The target was a primase-like DNA-binding domain-containing protein from Staphylococcus, possibly a single domain of it: INMDFKKFIIPQVSAKMLEEYKQDNDPVYDFKVVEFDTWNVDKVSQAIVYYRYKLFCENSGYRPLSERKFYKTFEQHLSKKWRKDRARYYSVSDLQNKVGYFEPTLLPNGEPRQSYIKVV

The starting design was a 79-residue minibinder: HLTGEEKRAIRIGKAKVMQEAERRLLEAGVAKLSPEERQRILREAIAKYAPYFGPMPDEASKEAEKKFNKMVERMLRSQ

Backbone model:
Amino acid sequence: INMDFKKFIIPQVSAKMLEEYKQDNDPVYDFKVVEFDTWNVDKVSQAIVYYRYKLFCENSGYRPLSERKFYKTFEQHLSKKWRKDRARYYSVSDLQNKVGYFEPTLLPNGEPRQSYIKVV
Amino acid sequence: HLTGEEKRAIRIGKAKVMQEAERRLLEAGVAKLSPEERQRILREAIAKYAPYFGPMPDEASKEAEKKFNKMVERMLRSQ
Repeated sequence: INMDFKKFIIPQVSAKMLEEYKQDNDPVYDFKVVEFDTWNVDKVSQAIVYYRYKLFCENSGYRPLSERKFYKTFEQHLSKKWRKDRARYYSVSDLQNKVGYFEPTLLPNGEPRQSYIKVV
Repeated sequence: HLTGEEKRAIRIGKAKVMQEAERRLLEAGVAKLSPEERQRILREAIAKYAPYFGPMPDEASKEAEKKFNKMVERMLRSQ
């Protein structure tokens, strides 16, 4: 492992990003900006979003909200370009390649799943 | 000594390192990689996205390796 972290300044985080992240300990907003907003998907299951949120928390040192509280808080931040509806998924690997790892059992093949769907 | 903004940036940087390492594991297929190849992915992810970790680089490096190994274990079990 490269152990010379003292050479690294935080070059990828602009002053503007730090200003946007100044909201009082809102890890859900941080997750949205840092991860969710980078996903190039037209739809994603709510359960997968929560799974990825929990990993984000684990990796960054936050304690995650309960699932119910997460959805409520996350949806307050979600732009009007997303709506909730049921959707079906037929490839775990296709979605994982776009959003990152999640337990495959969270996405049963062809079964309707509550989802966030991008409005065209 | 560090500001709240700097601490938050470090936490976000840690998440970015893990996201990059994870992406590469998924692309290659984790089971197809030797332990040495997996460790190289972590080192390269740290180099690419490593923000300032704070005053204890050895502790941060050990923490990142522990989380990385947990990720690899998760992926291997789910194949």

The site combined a helical surface of the target with neighbouring loops. Aromatic and aliphatic residues, including Y21, V34, L55, F56 and Y101, lay among the charges of D30, E35, R52 and E58. The binder laid its first helix along this surface, from R8 near the target's D30 to L26 against the target's G100 and Y101, while its third helix met the target's E58, N59, Y101 and P104. All structures here were computed, and every effect on binding was a judgement drawn from a predicted interface, not a measurement.

The first round combined E5S and I12E in the binder's first helix, and the pair was expected to hurt. E5 had only grazed the target, and serine made no lasting contact. I12 had rested against the target's Y21 and V34, whereas glutamate hydrogen-bonded to the target's Q23. The binder shifted, and its R8 left the target's Y21 and D30 for E20. Putting a charge at a hydrophobic contact was the likelier cause, though the mutations were not separated.

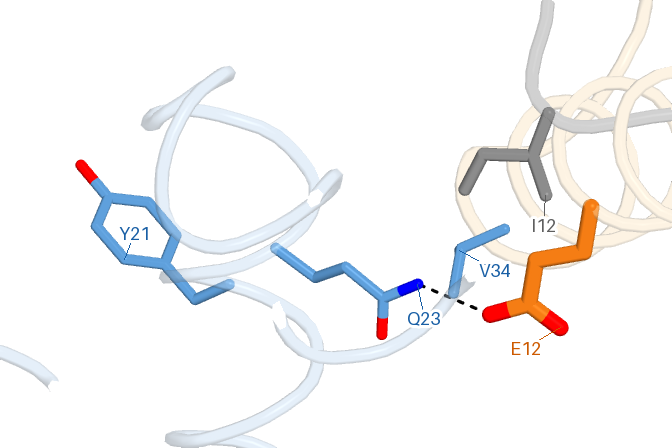
I12E is shown with the old side chain in gray, the new one in orange, and the target's Y21, Q23 and V34 in blue. In every panel, a dashed line is a polar contact in that particular model; the discussion ignores those that don't recur across predictions.

In round two, R8H left predicted binding about the same. Arginine had touched the target's Y21, hydrogen-bonded to its backbone and formed a salt bridge with D30. Histidine kept both Y21 contacts and reached D30 through a hydrogen bond, suggesting that a full positive charge was dispensable here. The starting design remained the best so far.

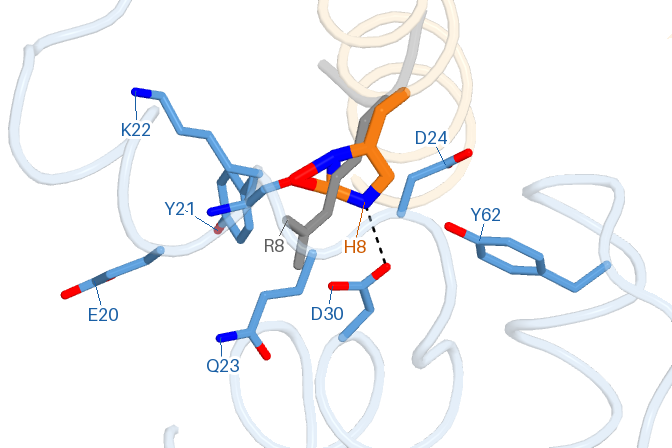
R8H is shown among target residues including Y21, D24 and D30.

With E22Y and L26V, in round three, the binder was predicted to bind more weakly. Its E22 had paired with the target's R52 and lain against G100 and Y101; tyrosine gave up these contacts for L55. At binder position 26, the shorter valine retained the target's Y101 but not G100, and the pose moved. The lost salt bridge plausibly contributed.

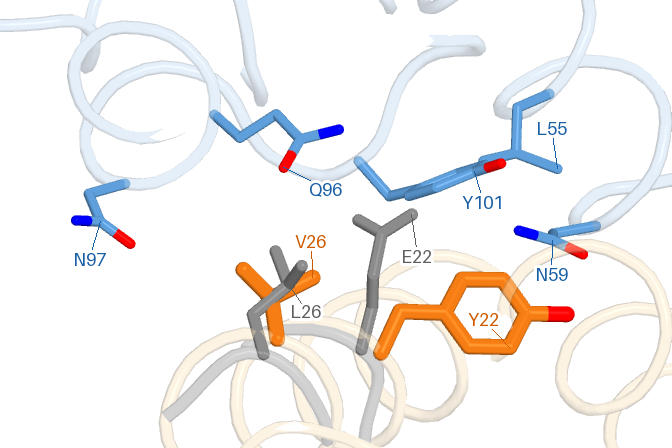
E22Y and L26V are shown near the target's L55, Q96 and Y101, with the old binder laid onto the new pose.

Round four brought E6W and A15S, which were expected to hurt badly. Binder position 6, previously without a stable contact, now touched the target's I9, and serine at 15 met the target's F56 as alanine had. The pose shifted, and the binder's Q19 lost its hydrogen bond to the target's E35. A hydroxyl may have suited the aromatic surface less well than a plain methyl, but the contacts did not explain so large a loss.

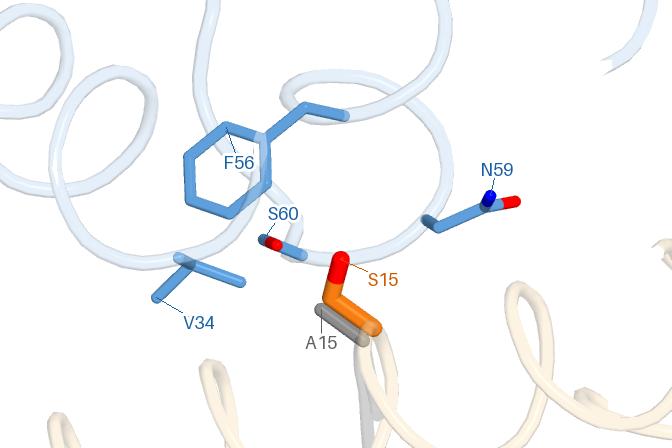
A15S is shown beside the target's V34, F56, N59 and S60.

Weaker binding was predicted for I12Y with K70M in round five. The bulky tyrosine kept the target's V34 but exchanged Y21 for V33, and the binder moved. In the third helix, neutral methionine could not reproduce the salt bridge from K70 to the target's E58. Either mutation could have been responsible.

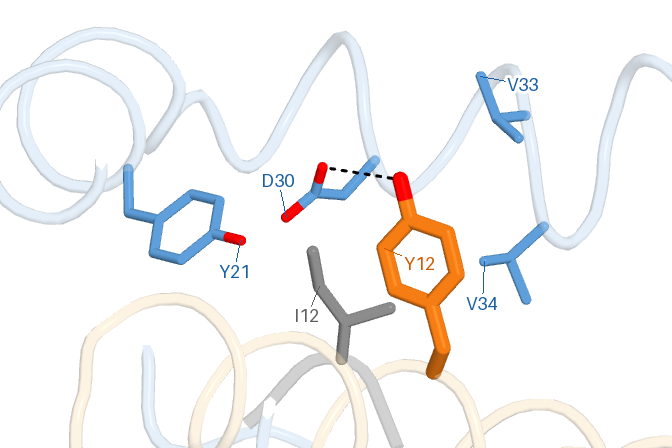
I12Y is shown with the target's Y21, D30, V33 and V34.

Round six tried E22D alone, and this binder was predicted to bind more tightly. Aspartate preserved the salt bridge to the target's R52 and the contacts with G100 and Y101, and added a hydrogen bond to the Y101 backbone. Elsewhere, the binder's F53 met the target's F8, while its R8 lost the bond to the target's Y21 backbone. The shorter acid may have fitted this particular pose better, and the variant became the best design so far.

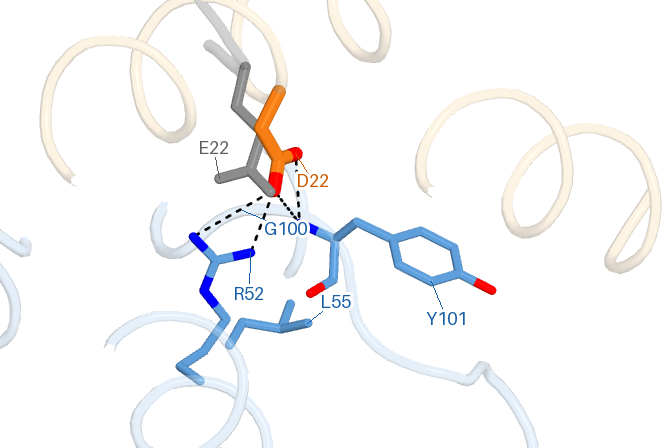
E22D is shown with the target's R52, L55, G100 and Y101.

I12G and F53Y, added to that design in round seven, were expected to hurt severely. The binder's I12 had been touching the target's M17 and V34, and glycine left almost nothing of that contact. In the second helix, tyrosine at 53 lost the target's F8 and merely brushed I10. Glycine both removes a packing side chain and tends to destabilize helices, either of which might explain the shifted pose.

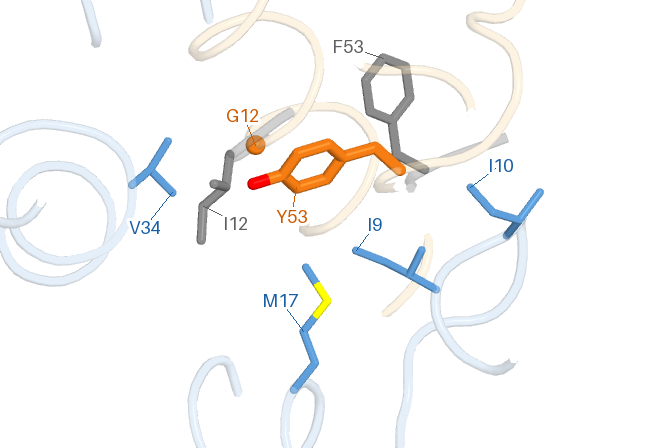
F53Y and I12G are shown near the target's I9, I10, M17 and V34, with the old binder laid onto the new pose.

R74N, in round eight, made no appreciable difference to predicted binding. Asparagine lost the salt bridge to the target's E58, but still lay against Y101 and kept a backbone hydrogen bond to it, despite a change of pose. That salt bridge therefore appeared expendable, at least while the binder's K70 was available to pair with the same acid. The mutation was not kept.

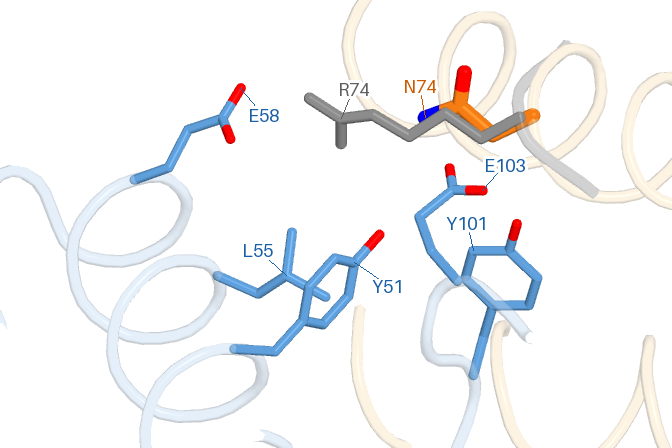
R74N is shown near the target's L55, E58 and Y101.

Round nine combined E5V, K16W, L26H and Y52L, and the result was predicted to bind far more weakly. The original residues had touched, respectively, the target's L18, its V34, its patch of Q96, G100 and Y101, and its P11. The variant could not be placed on the target with confidence, so no new contacts could be read and no single mutation blamed.

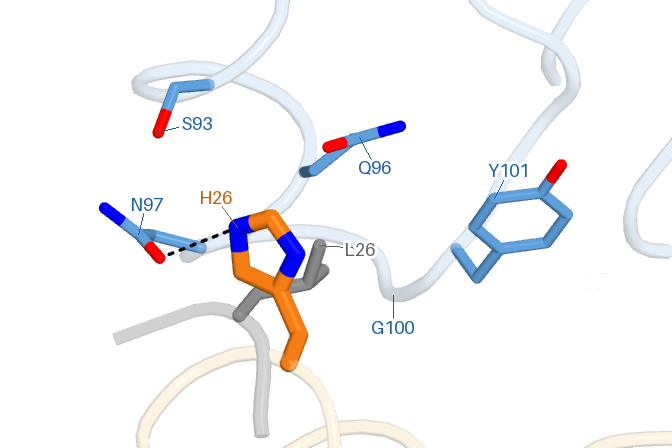
L26H is shown near the target's Q96, N97, G100 and Y101.

In round ten, E5P, K70A, R74F and M75S together were expected to do considerable harm. Proline only skimmed the target's L18 and Y21. In the binder's third helix, positions 70 and 74 both lost their salt bridges to the target's E58, and serine at 75 no longer reached Y101, although the new phenylalanine met Y101 and E103. The pose changed, perhaps because this helix had lost too much of its hold at once.

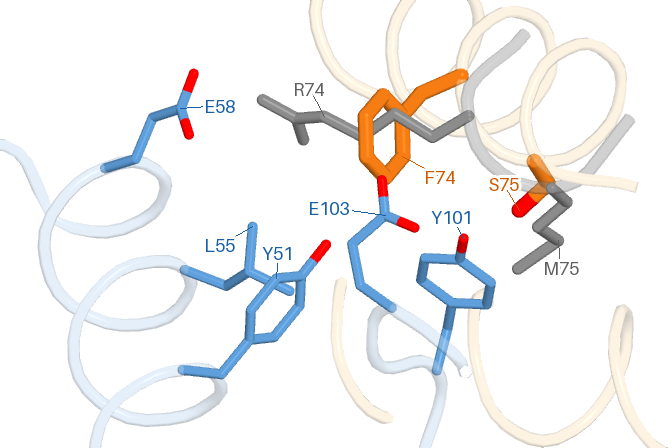
R74F and M75S are shown near the target's E58, Y101 and E103.

Round eleven tested F53Y by itself, and predicted binding was essentially unchanged. The binder's contact with the target's F8 disappeared without replacement, so it seemed to matter little. This pointed to I12G as the main source of the loss in round seven. The E22D design remained the best so far.

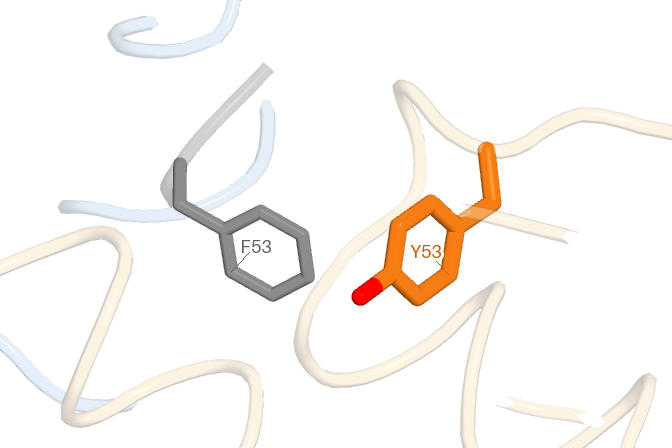
F53Y is shown with the old binder laid onto the new pose and no target residue close enough to be drawn.

Much weaker binding was predicted for Y52V, K70R, R74F and S78L in round twelve. Before the mutations, binder position 52 had touched the target's P11, positions 70 and 74 had paired with E58, and S78 had sat against Y101 and P104. Larger hydrophobic side chains at 74 and 78 might have crowded the target's Y101, but no reliable pose emerged to support that idea.

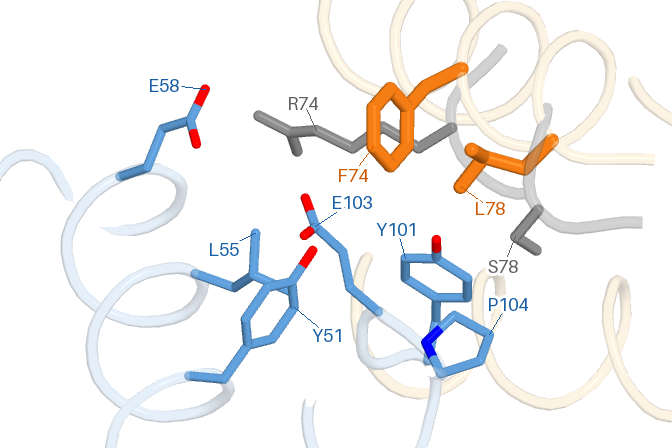
R74F and S78L are shown near the target's E58, Y101, E103 and P104.

In round thirteen, K16R with P55A was expected neither to help nor to hurt. Arginine leaned on the target's V34 as lysine had, a conservative exchange between long, positive side chains. Position 55, in a binder loop, stayed at the margin of the interface as the pose shifted. Neither mutation was carried forward.

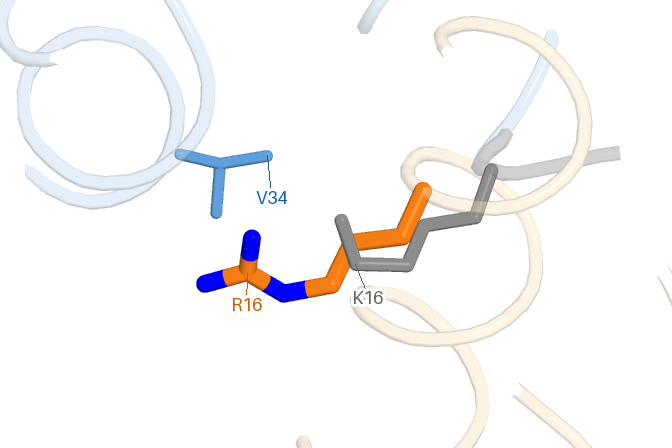
K16R is shown beside the target's V34.

Round fourteen paired K16L with M71Q, and the pair was expected to help. Leucine kept the contact with the target's V34, offering that nonpolar side chain an uncharged partner. Glutamine lightly touched the target's L55 and Y101, where methionine had made no stable contact. The pose adjusted, bringing the binder's K67 against the target's E58. The credit could not be divided, and both mutations joined E22D in the best design so far.

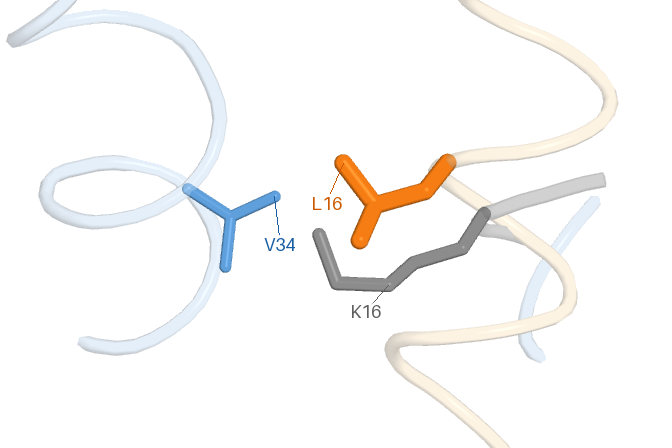
K16L is shown next to the target's V34.

The binder carrying R8H, M18L, Q19R and D22E, in round fifteen, was predicted to bind more tightly still. H8 exchanged arginine's salt bridge with the target's D30 for a hydrogen bond and rested on Y21, while L18 took over methionine's contact with the target's N59. R19 retained glutamine's contact with the target's E35 and added hydrogen bonds to T38 and the V34 backbone, despite approaching the positive R52.

Glutamate, restored at binder position 22, kept the R52 salt bridge and the bond to the target's Y101 backbone, so that bond did not require aspartate. In the new pose the binder's I12 moved from the target's V34 to D30 and F56, and its Q71 settled on the target's L55. The reach of R19 was a plausible source of the gain, but was never tested alone. This became the best design so far.

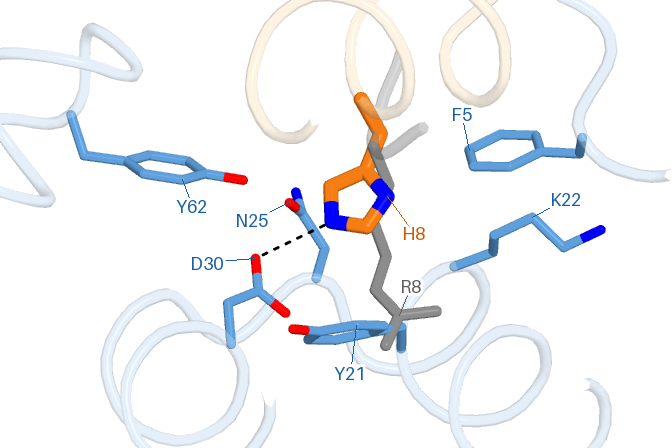
R8H is shown near the target's Y21, K22 and D30, with the old binder laid onto the new pose.

E22R, in round sixteen, was expected to hurt greatly. It replaced the acid that had paired with the target's R52 and bonded to the Y101 backbone, and no trustworthy pose was found. Repulsion from R52 was the natural inference, consistent with both acids serving well here and with the loss in the round that introduced tyrosine.

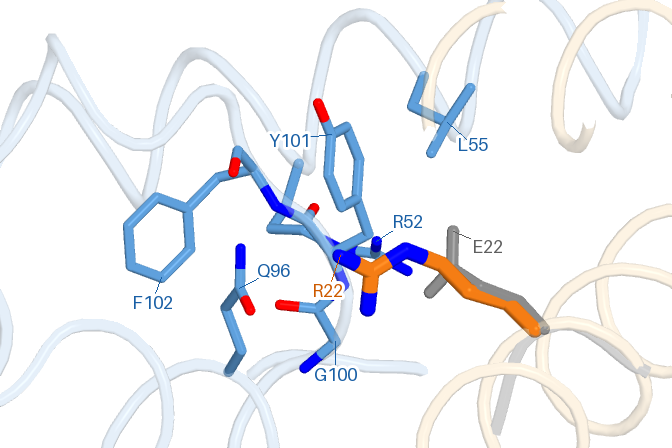
E22R is shown near the target's R52, G100 and Y101, with the variant laid onto the earlier design's pose.

Round seventeen made I12K, and the binder was predicted to bind far more weakly. Isoleucine had lain against the target's D30 and F56. Lysine formed a salt bridge with D30 and hydrogen bonds to the backbone of Y21 and D24, but left F56; the binder shifted, and its H8 lost the target's Y21 and D30. New polar contacts apparently could not replace the fit of a compact hydrophobic side chain.

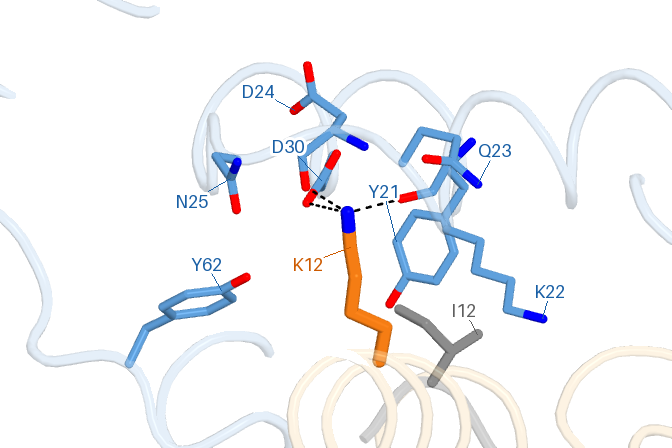
I12K is shown among target residues including Y21, K22, D24 and D30.

The best design overall came from round fifteen. It differed from the start by R8H, K16L, M18L, Q19R and M71Q, had a confidently modelled interface, and was predicted to bind far more tightly than the starting design: HLTGEEKHAIRIGKALVLREAERRLLEAGVAKLSPEERQRILREAIAKYAPYFGPMPDEASKEAEKKFNKQVERMLRSQ

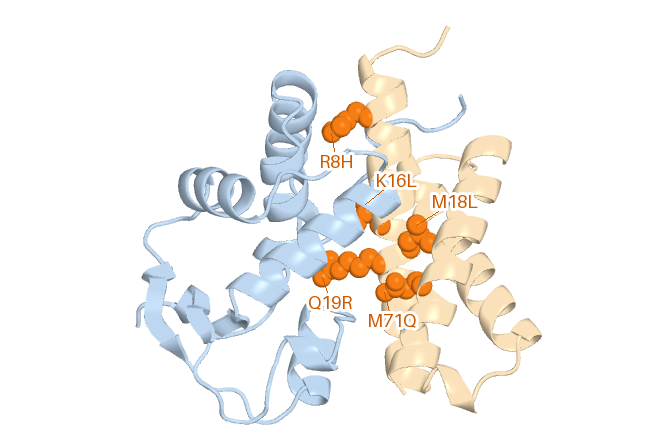
The whole final complex is shown with the target in pale blue, the binder in pale orange, and side chains that differ from the start as orange spheres.

The predictions favored a binder whose first helix carried most of the interface. The clearest preferences were an acid at binder position 22, facing the target's R52 and Y101 backbone, and isoleucine at 12, near the target's F56 and D30. Arginine at 22 and lysine at 12 were each strongly disfavored, and no variant that replaced I12 matched its parent. Histidine or arginine served at binder position 8, opposite the target's D30. With support only from combined mutations, the predictions also favored binder residues A15 against the target's F56, L16 against V34, L18 against N59, R19 reaching T38, and L26 against G100 and Y101.

In the third helix, the favored arrangement placed the binder's Q71 on the target's L55, its M75 and small S78 around the target's Y101, and basic residues near the target's E58. Losing one salt bridge there was tolerated, whereas variants that remodelled several of these positions together were predicted to bind much more weakly. Above all, the predictions argued against charge, aromatic bulk or glycine at binder position 12, and against giving up the acid at 22.